# Reshaping an antibody Fv against the exodeoxyribonuclease 7 small subunit

The target is the exodeoxyribonuclease 7 small subunit from Bifidobacteriaceae: MSTNTTDNGETVTMKGMTEEDKARVDAMSYEDARDQLAKIVKQLEHGGMSLEDSLRYWQIGEALADRAQALLSEVRSQLDAARDKQQAGAEHAGTQR

The starting antibody Fv is: VH: QVQLVQSGAEVKKPGSSVKVSCKASGGSISDGGVSWVRQAPGQGLEWMGWIVPLLGTTNYAQKFQGRVIITADESSNTAYMELNSLKSEDTAVYYCAKPGGGSGFLFPGGSGSGLPIWGQGTMVTVSS VL: DIVLTQTPLSLPVSLGDQASISCRSSQSLVDDFGRNDLHWYLQKPGQSPKLLIYKASNRVSGVPDRFSGSGSGTDFTLKISRVEAEDLGVYFCSQDDVFPGYTFGAGTKLELK

Here is the predicted structure of the unmutated complex.
């Protein structure tokens, strides 16, 4: 069992994302990850958080960004496949563009 | 399906404090944020604040800043709202409410939902 | 802070009437992705609020199709095409896109003439 008690010392052991946090992020849709990331950015911009809370928000924000990028990469692969199929079907017309 | 069950009605004297509980069942209190909303008799809905239970971070409406404390206890699957220095104007029904699953992971108002999940309300009467 | 202004505050109807309720926001509720973070609730006497419409126009599962939401930016409308007895109560609009959290309109009481 680890403790997340803030010690106010100069040497701080930062706790990363828990397995539960990661599981929640891994289940998110692109829109949910994007929306939560936007709200994290707004919270960080407002300030008023401890260093520990800010770093935790940053870590979660990075995980959300990674999740969103992974989902976009999948869509990009699907779009590329659809474009290749369309291109193959259209080349017999002898028209460019 | 998540359900929220609140503690029972309370009668309080001016100057005292009240602490209302909100227990989740059929899901985790930590699955999304928890908002507290009150309604004075015959009046509209007034948002008091929210907590992100996973982080313990809170955001309070300016009107209640300094008087309200919202907490969550993951081990009991329960959120709490404490309102201090009670006045007769604090007589109201107090609700806890949650966003739908997934859409409110850390913050309320994610991609989908508003507040679809509400507790039954707790009447707090402040009488002199 | 965002102010939501509902009109009318009281809407007397006969059963079967069409009803229309307005919510105006002091600021645009369009998020960075083009969606309107405006929601509608019905509260019947003695009950908790019930979410009817989210993101301006999306009906919650189980809400009858006689309810529809529309609008964008600052001006939003909830319509009921044929009012039934179970539709009577107080309707609230709310927003949740702008820090620090939620805002509710003052409510519109839908009641029999």

All structures and binding effects here are model predictions, and experiments might show otherwise. Numbering is sequential along each chain. Antibody residues are marked heavy or light, and unmarked residues belong to the target.

The Fv sits on a largely helical surface. In CDR-H3, heavy F105 lies against R24, V25, M28 and Q36, while heavy L106 and F107 cover I40 and hydrogen-bond to Q36 through their backbones. CDR-H2 rests on Y57, and heavy D31 forms a salt bridge with R24. Light F33 meets R34, light R35 pairs with D35, and light F99 leans on Q43 and H46.

Each round builds on the incumbent, the best design so far.

## 1. Heavy G109R/G110V

Against the starting design, heavy G109R/G110V wins on predicted affinity. Both glycines only graze the target. The arginine now forms a salt bridge with D32 and the valine rests on D35, while heavy G104 gains a backbone hydrogen bond to Q36. Filling unused space and answering an acidic residue probably both help. The pair is carried forward.

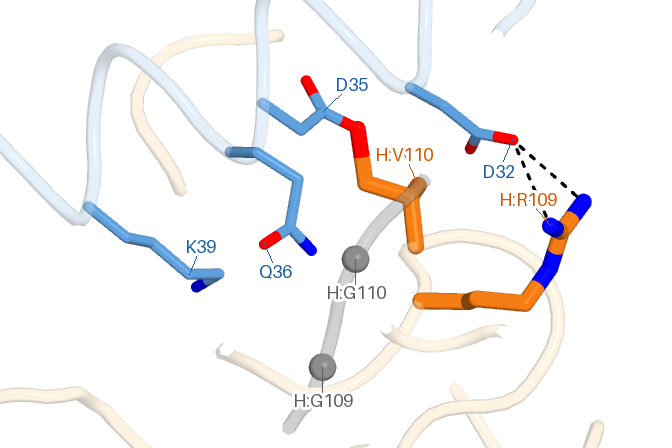
Heavy G109R/G110V beside D32, D35, Q36 and K39, with old side chains gray, new ones orange and target residues blue. Here and below, any dashes link polar atoms that lie close in one sampled model; a bond that most other predictions lack is treated as absent in the text.

## 2. Heavy L106G with light F99Y

The heavy L106G, light F99Y variant is computed to bind far worse than the incumbent. It cannot be placed reliably, so its contacts are unknown. Glycine removes the leucine that covers I40 and I60 and may loosen the loop, while tyrosine adds a hydroxyl to the ring facing Q43 and H46.

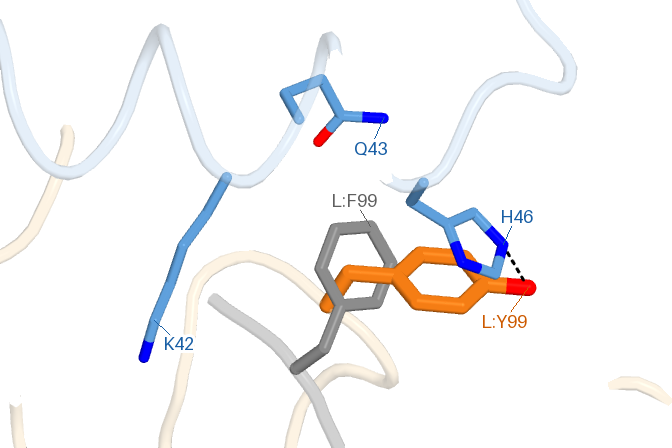
Light F99Y near K42, Q43 and H46.

## 3. Heavy L55I with light V98L

Heavy L55I with light V98L is expected to improve binding greatly. The isoleucine keeps R56 and Y57 and adds D53, and the longer light L98 stays on K39. Elsewhere, heavy L106 reaches Y57 and light F99 reaches K42. I suspect a snugger fit overall, though neither substitution can claim it alone. This becomes the incumbent.

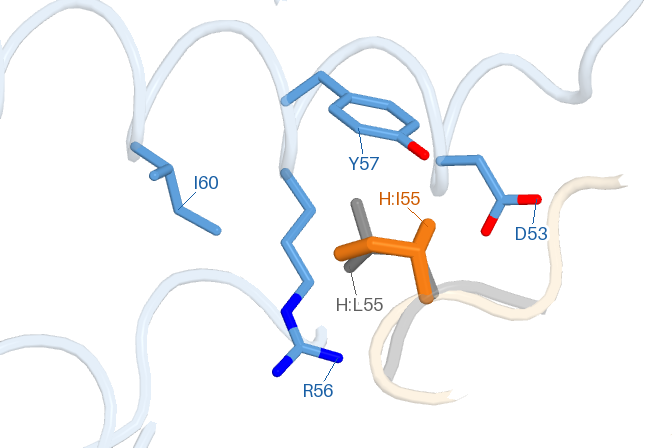
Heavy L55I among D53, R56, Y57 and I60.

## 4. Heavy I55L with light F99W

In the model, heavy I55L with light F99W performs far worse than the incumbent. The leucine trades D53 for I60, and the tryptophan holds Q43 and H46 but loses K42. That lysine also switches its salt bridge from light D97 to light D32. The indole may fit poorly, or the reversal may undo part of the previous gain.

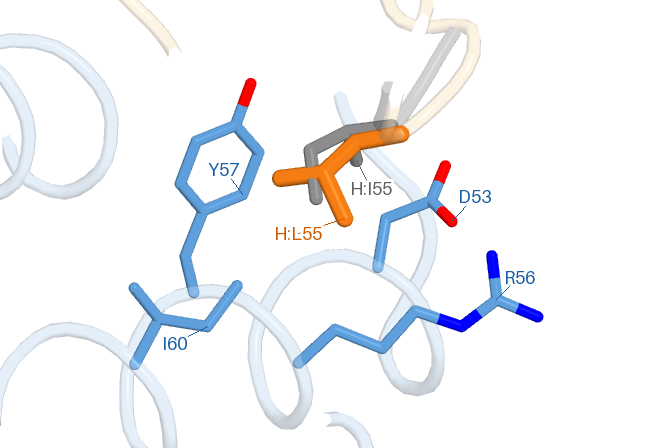
Heavy I55L alongside D53, R56, Y57 and I60.

## 5. Heavy L106P with light D32Y

Heavy L106P with light D32Y is predicted to reduce affinity sharply, and no dependable complex emerges. Heavy L106 lies against I40, Y57 and I60, with a backbone hydrogen bond to Q36. Proline has less reach and constrains the backbone, making it my first suspect, since light D32 only brushes K42.

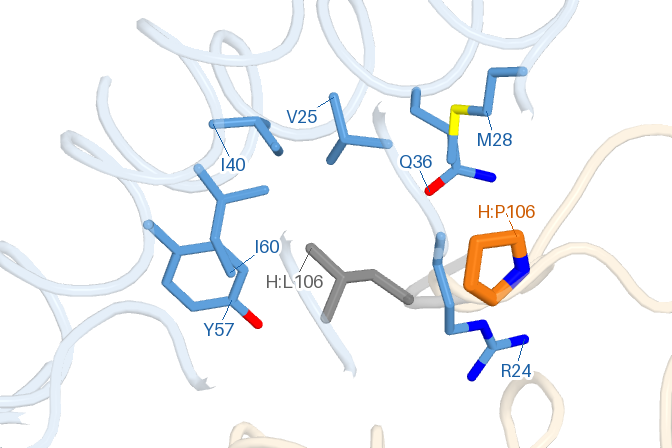
Heavy L106P laid onto the earlier design's pose, near M28, Q36, I40, Y57 and I60.

## 6. Heavy D31G/F107L

Heavy D31G/F107L loses heavily to the incumbent on modelled affinity. Its position on the target is uncertain. Glycine cannot keep the salt bridge to R24, and leucine offers less surface than the ring spanning Q36, K39, I40 and Y57. Either loss could matter.

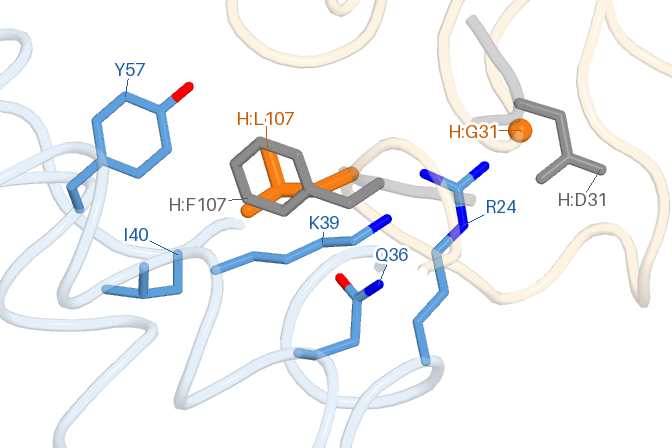
Heavy D31G/F107L with R24, Q36, K39, I40 and Y57.

## 7. Heavy G104S with light F33K

The predicted binding of heavy G104S with light F33K is much poorer, again without a trustworthy arrangement. Light F33 lies across R34, D35 and A38, and lysine would replace that ring with a positive charge near R34. Serine might also disturb the backbone through which heavy G104 bonds to Q36.

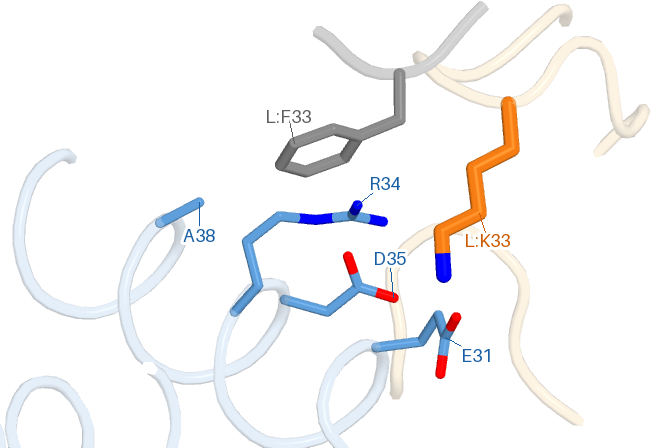
Light F33K facing E31, R34, D35 and A38.

## 8. Heavy S103Y/F105L

Heavy S103Y/F105L is expected to leave binding about as it is. Where serine hardly reaches R24, tyrosine settles on R24 and A27. The leucine keeps M28 and Q36 and adds D32, but gives up D21, R24, V25 and I60. The heavy D31 salt bridge also goes. Gains and losses seem to cancel, and the incumbent stays.

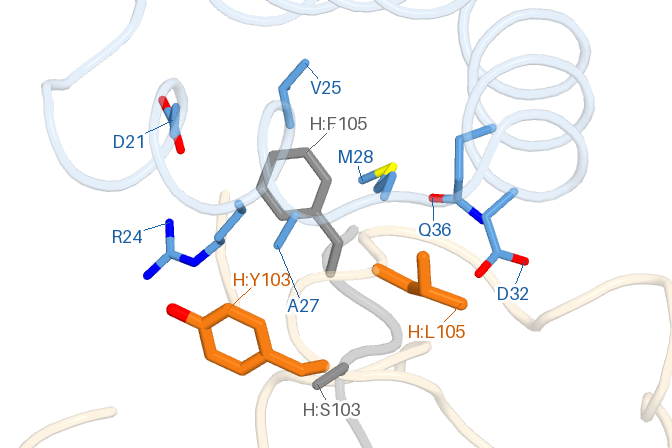
Heavy S103Y/F105L around D21, R24, V25, A27, M28, D32 and Q36.

## 9. Heavy F107M with light F99P

Heavy F107M with light F99P performs far below the incumbent in predicted binding. There is no reliable complex to inspect. The variant removes the rings lying on K39 and I40 and on K42, Q43 and H46. Flexible methionine and compact proline are presumably poor stand-ins for those flat surfaces.

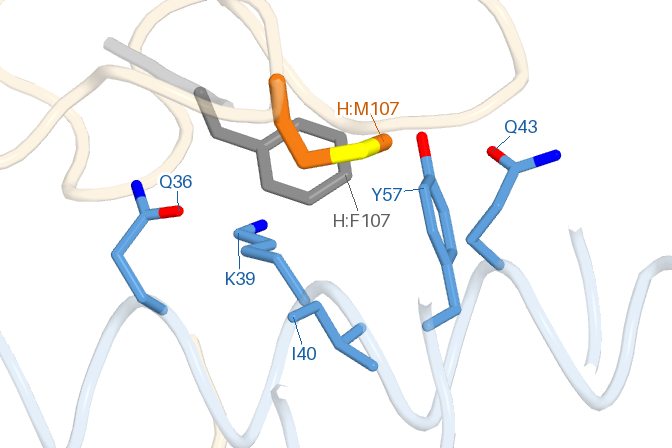
Heavy F107M near Q36, K39, I40, Q43 and Y57.

## 10. Heavy I55L/L106Y

Heavy I55L/L106Y is modelled as an affinity-enhancing change. The tyrosine leaves I40 and Y57 to lie against D21, R24, M28 and I60, hydrogen-bonding to D21 while keeping the backbone bond to Q36. A ring with a polar tip seems well suited to this mixed patch.

CDR-H2 resettles too: heavy L55 makes a backbone hydrogen bond to Y57, heavy T57 bonds to Q43, and heavy L54 meets R24. The pair becomes the incumbent despite losing the heavy D31 salt bridge.

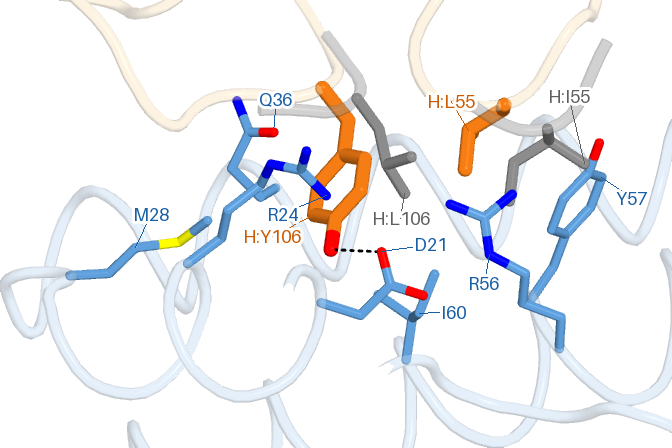
Heavy I55L/L106Y with D21, R24, M28, Q36, R56, Y57 and I60.

## 11. Heavy F107L/R109K

Against the incumbent, heavy F107L/R109K loses on computed affinity. The leucine keeps K39, I40 and the backbone bond to Q36, but no longer packs against that glutamine. Lysine preserves the salt bridge to D32 without arginine's close packing. Shape therefore appears to count even when charge and hydrogen bonding survive.

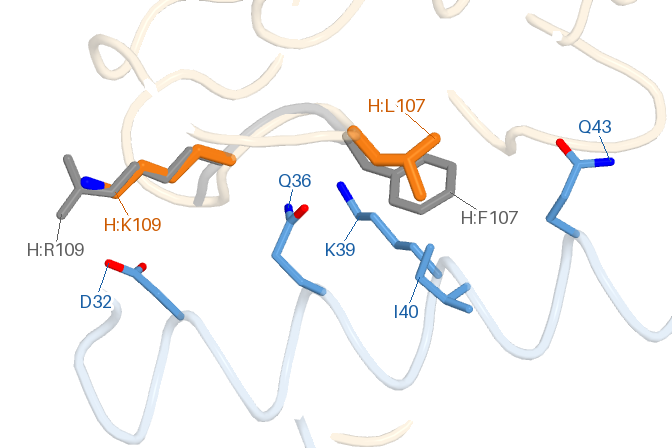
Heavy F107L/R109K beside D32, Q36, K39, I40 and Q43.

## 12. Light R35L/L98S

Light R35L/L98S is predicted to bind less well. Neither new side chain keeps a lasting hold on the target. Removing the arginine relieves a like-charge approach to R34 but sacrifices the salt bridge to D35, apparently a poor trade. Serine abandons K39, which also loses its hydrogen bond to the heavy P108 backbone.

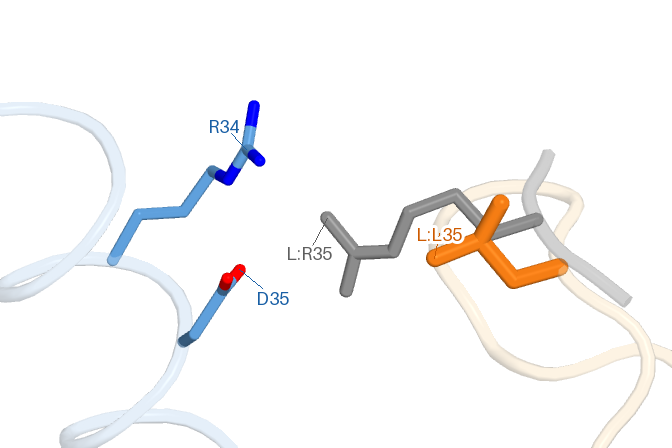
Light R35L opposite R34 and D35.

## 13. Heavy Y106I with light F99I

Heavy Y106I with light F99I is expected to weaken binding severely. Heavy I106 retains only I60, losing the hydrogen bonds to D21 and Q36. Light I99 gains a backbone bond to K42 but lets go of Q43. The Fv shifts, breaking CDR-H2 bonds to Y57 and Q43, and the return of the heavy D31 salt bridge evidently does not compensate.

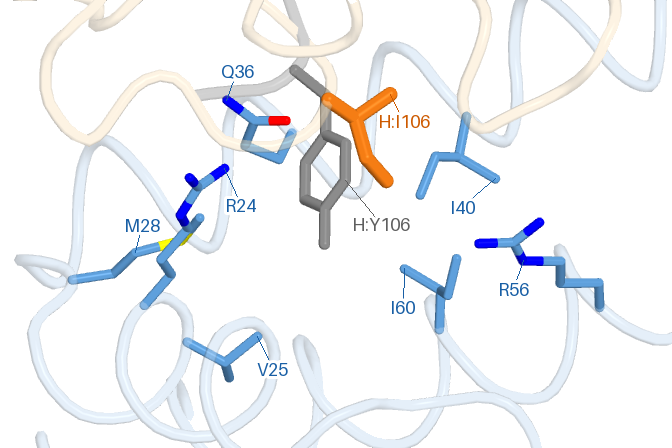
Heavy Y106I among R24, V25, M28, Q36, I40 and I60.

## 14. Heavy G104Y with light F33L

By prediction, heavy G104Y with light F33L performs worse than the incumbent. The tyrosine packs and backbone-bonds to R24, which glycine scarcely reaches, but heavy Y106 loses its packing on D21. Light L33 keeps R34 and drops D35 and A38. The added ring may crowd its neighbor while the leucine covers too little.

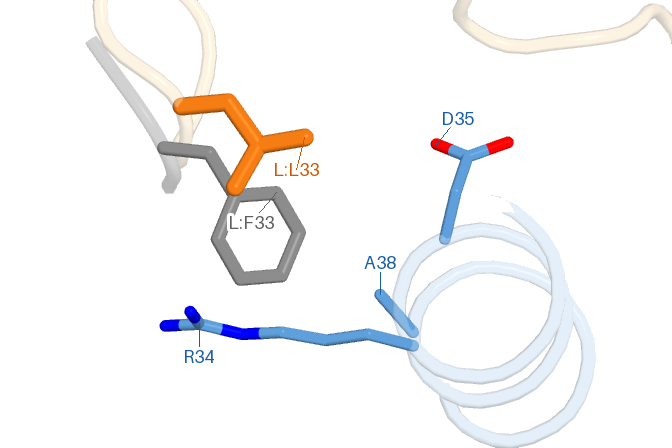
Light F33L against R34, D35 and A38.

## 15. Heavy L55I/R109N

Heavy L55I/R109N is computed to be strongly affinity-reducing. Short, neutral asparagine loses D32 altogether, and the isoleucine touches R56 and Y57 but forfeits the backbone bond to Y57. Since heavy L55I is also part of the round 3 gain, I lean toward the missing salt bridge, although the isoleucine may behave differently alongside heavy Y106.

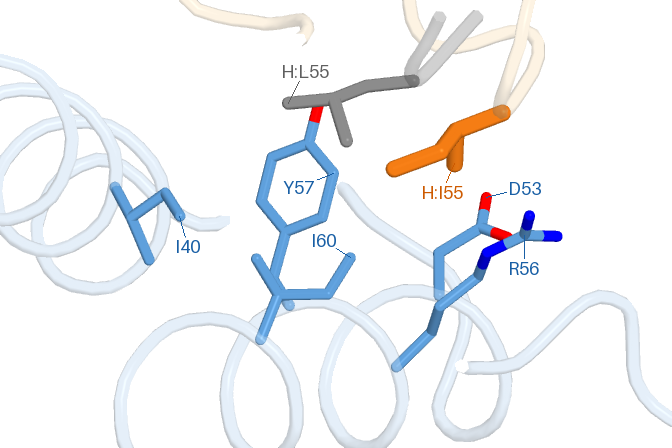
Heavy L55I near I40, D53, R56, Y57 and I60.

## 16. Heavy Y106Q/P108E

Heavy Y106Q/P108E loses by a wide margin on predicted affinity. Glutamine vacates the tyrosine's patch and only skims Y57. Glutamate packs against Q36 and replaces proline's backbone bond to K39 with a salt bridge. However, the Fv moves and CDR-H2 loses its backbone bonds to R56 and Y57. The new charge pair seems unable to repay those losses.

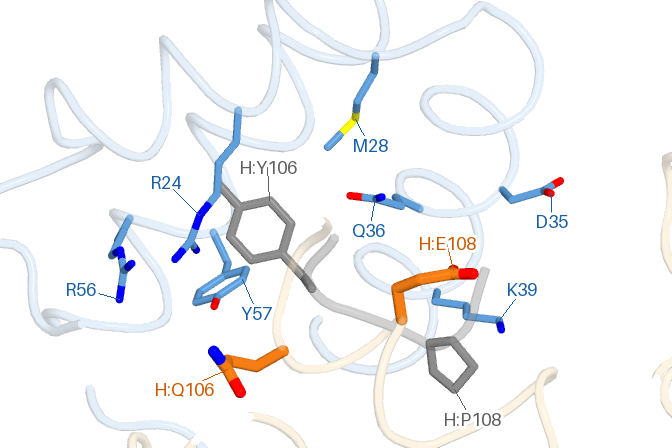
Heavy Y106Q/P108E with R24, M28, D35, Q36, K39, R56 and Y57.

## What this target wants

The best design is the round 10 incumbent: VH: QVQLVQSGAEVKKPGSSVKVSCKASGGSISDGGVSWVRQAPGQGLEWMGWIVPLLGTTNYAQKFQGRVIITADESSNTAYMELNSLKSEDTAVYYCAKPGGGSGFYFPRVSGSGLPIWGQGTMVTVSS VL: DIVLTQTPLSLPVSLGDQASISCRSSQSLVDDFGRNDLHWYLQKPGQSPKLLIYKASNRVSGVPDRFSGSGSGTDFTLKISRVEAEDLGVYFCSQDDLFPGYTFGAGTKLELK

It carries heavy L106Y/G109R/G110V and light V98L, with heavy position 55 back at leucine. It is predicted to bind far better than the start, through a confidently modelled interface.

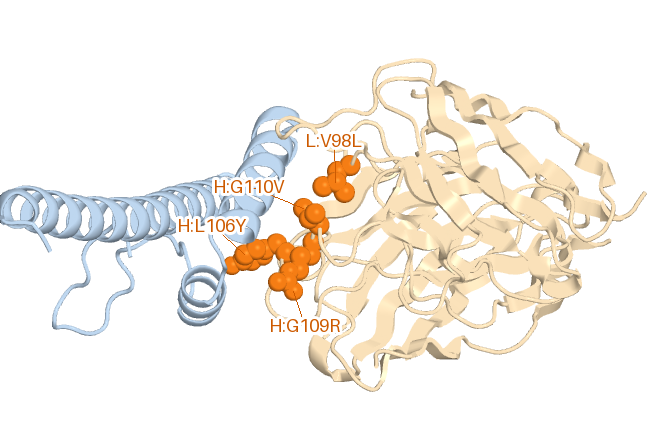
The final complex, with the target pale blue, the binder pale orange and side chains that differ from the start as orange spheres.

Substitutions always come in pairs, so preferences at single positions remain inferences. The predictions favor a CDR-H3 with tyrosine at heavy 106 spanning D21, R24, M28 and I60, and phenylalanine at heavy 107 over K39 and I40, both with backbones bonded to Q36. They also favor arginine at heavy 109 for D32 and valine at heavy 110 against D35.

Around that core, the favored design keeps an aliphatic residue at heavy 55 on Y57, where leucine and isoleucine each appear in a gain. The light chain contributes phenylalanines at 33 and 99, arginine at 35 for D35, and leucine at 98 on K39. The heavy D31 salt bridge looks expendable.

The predictions argue against shrinking heavy 106 or making it proline, replacing the rings at heavy 107, light 33 or light 99, and removing the arginines that face D32 and D35. Even other aromatics at light 99 appear only in variants predicted to bind far worse.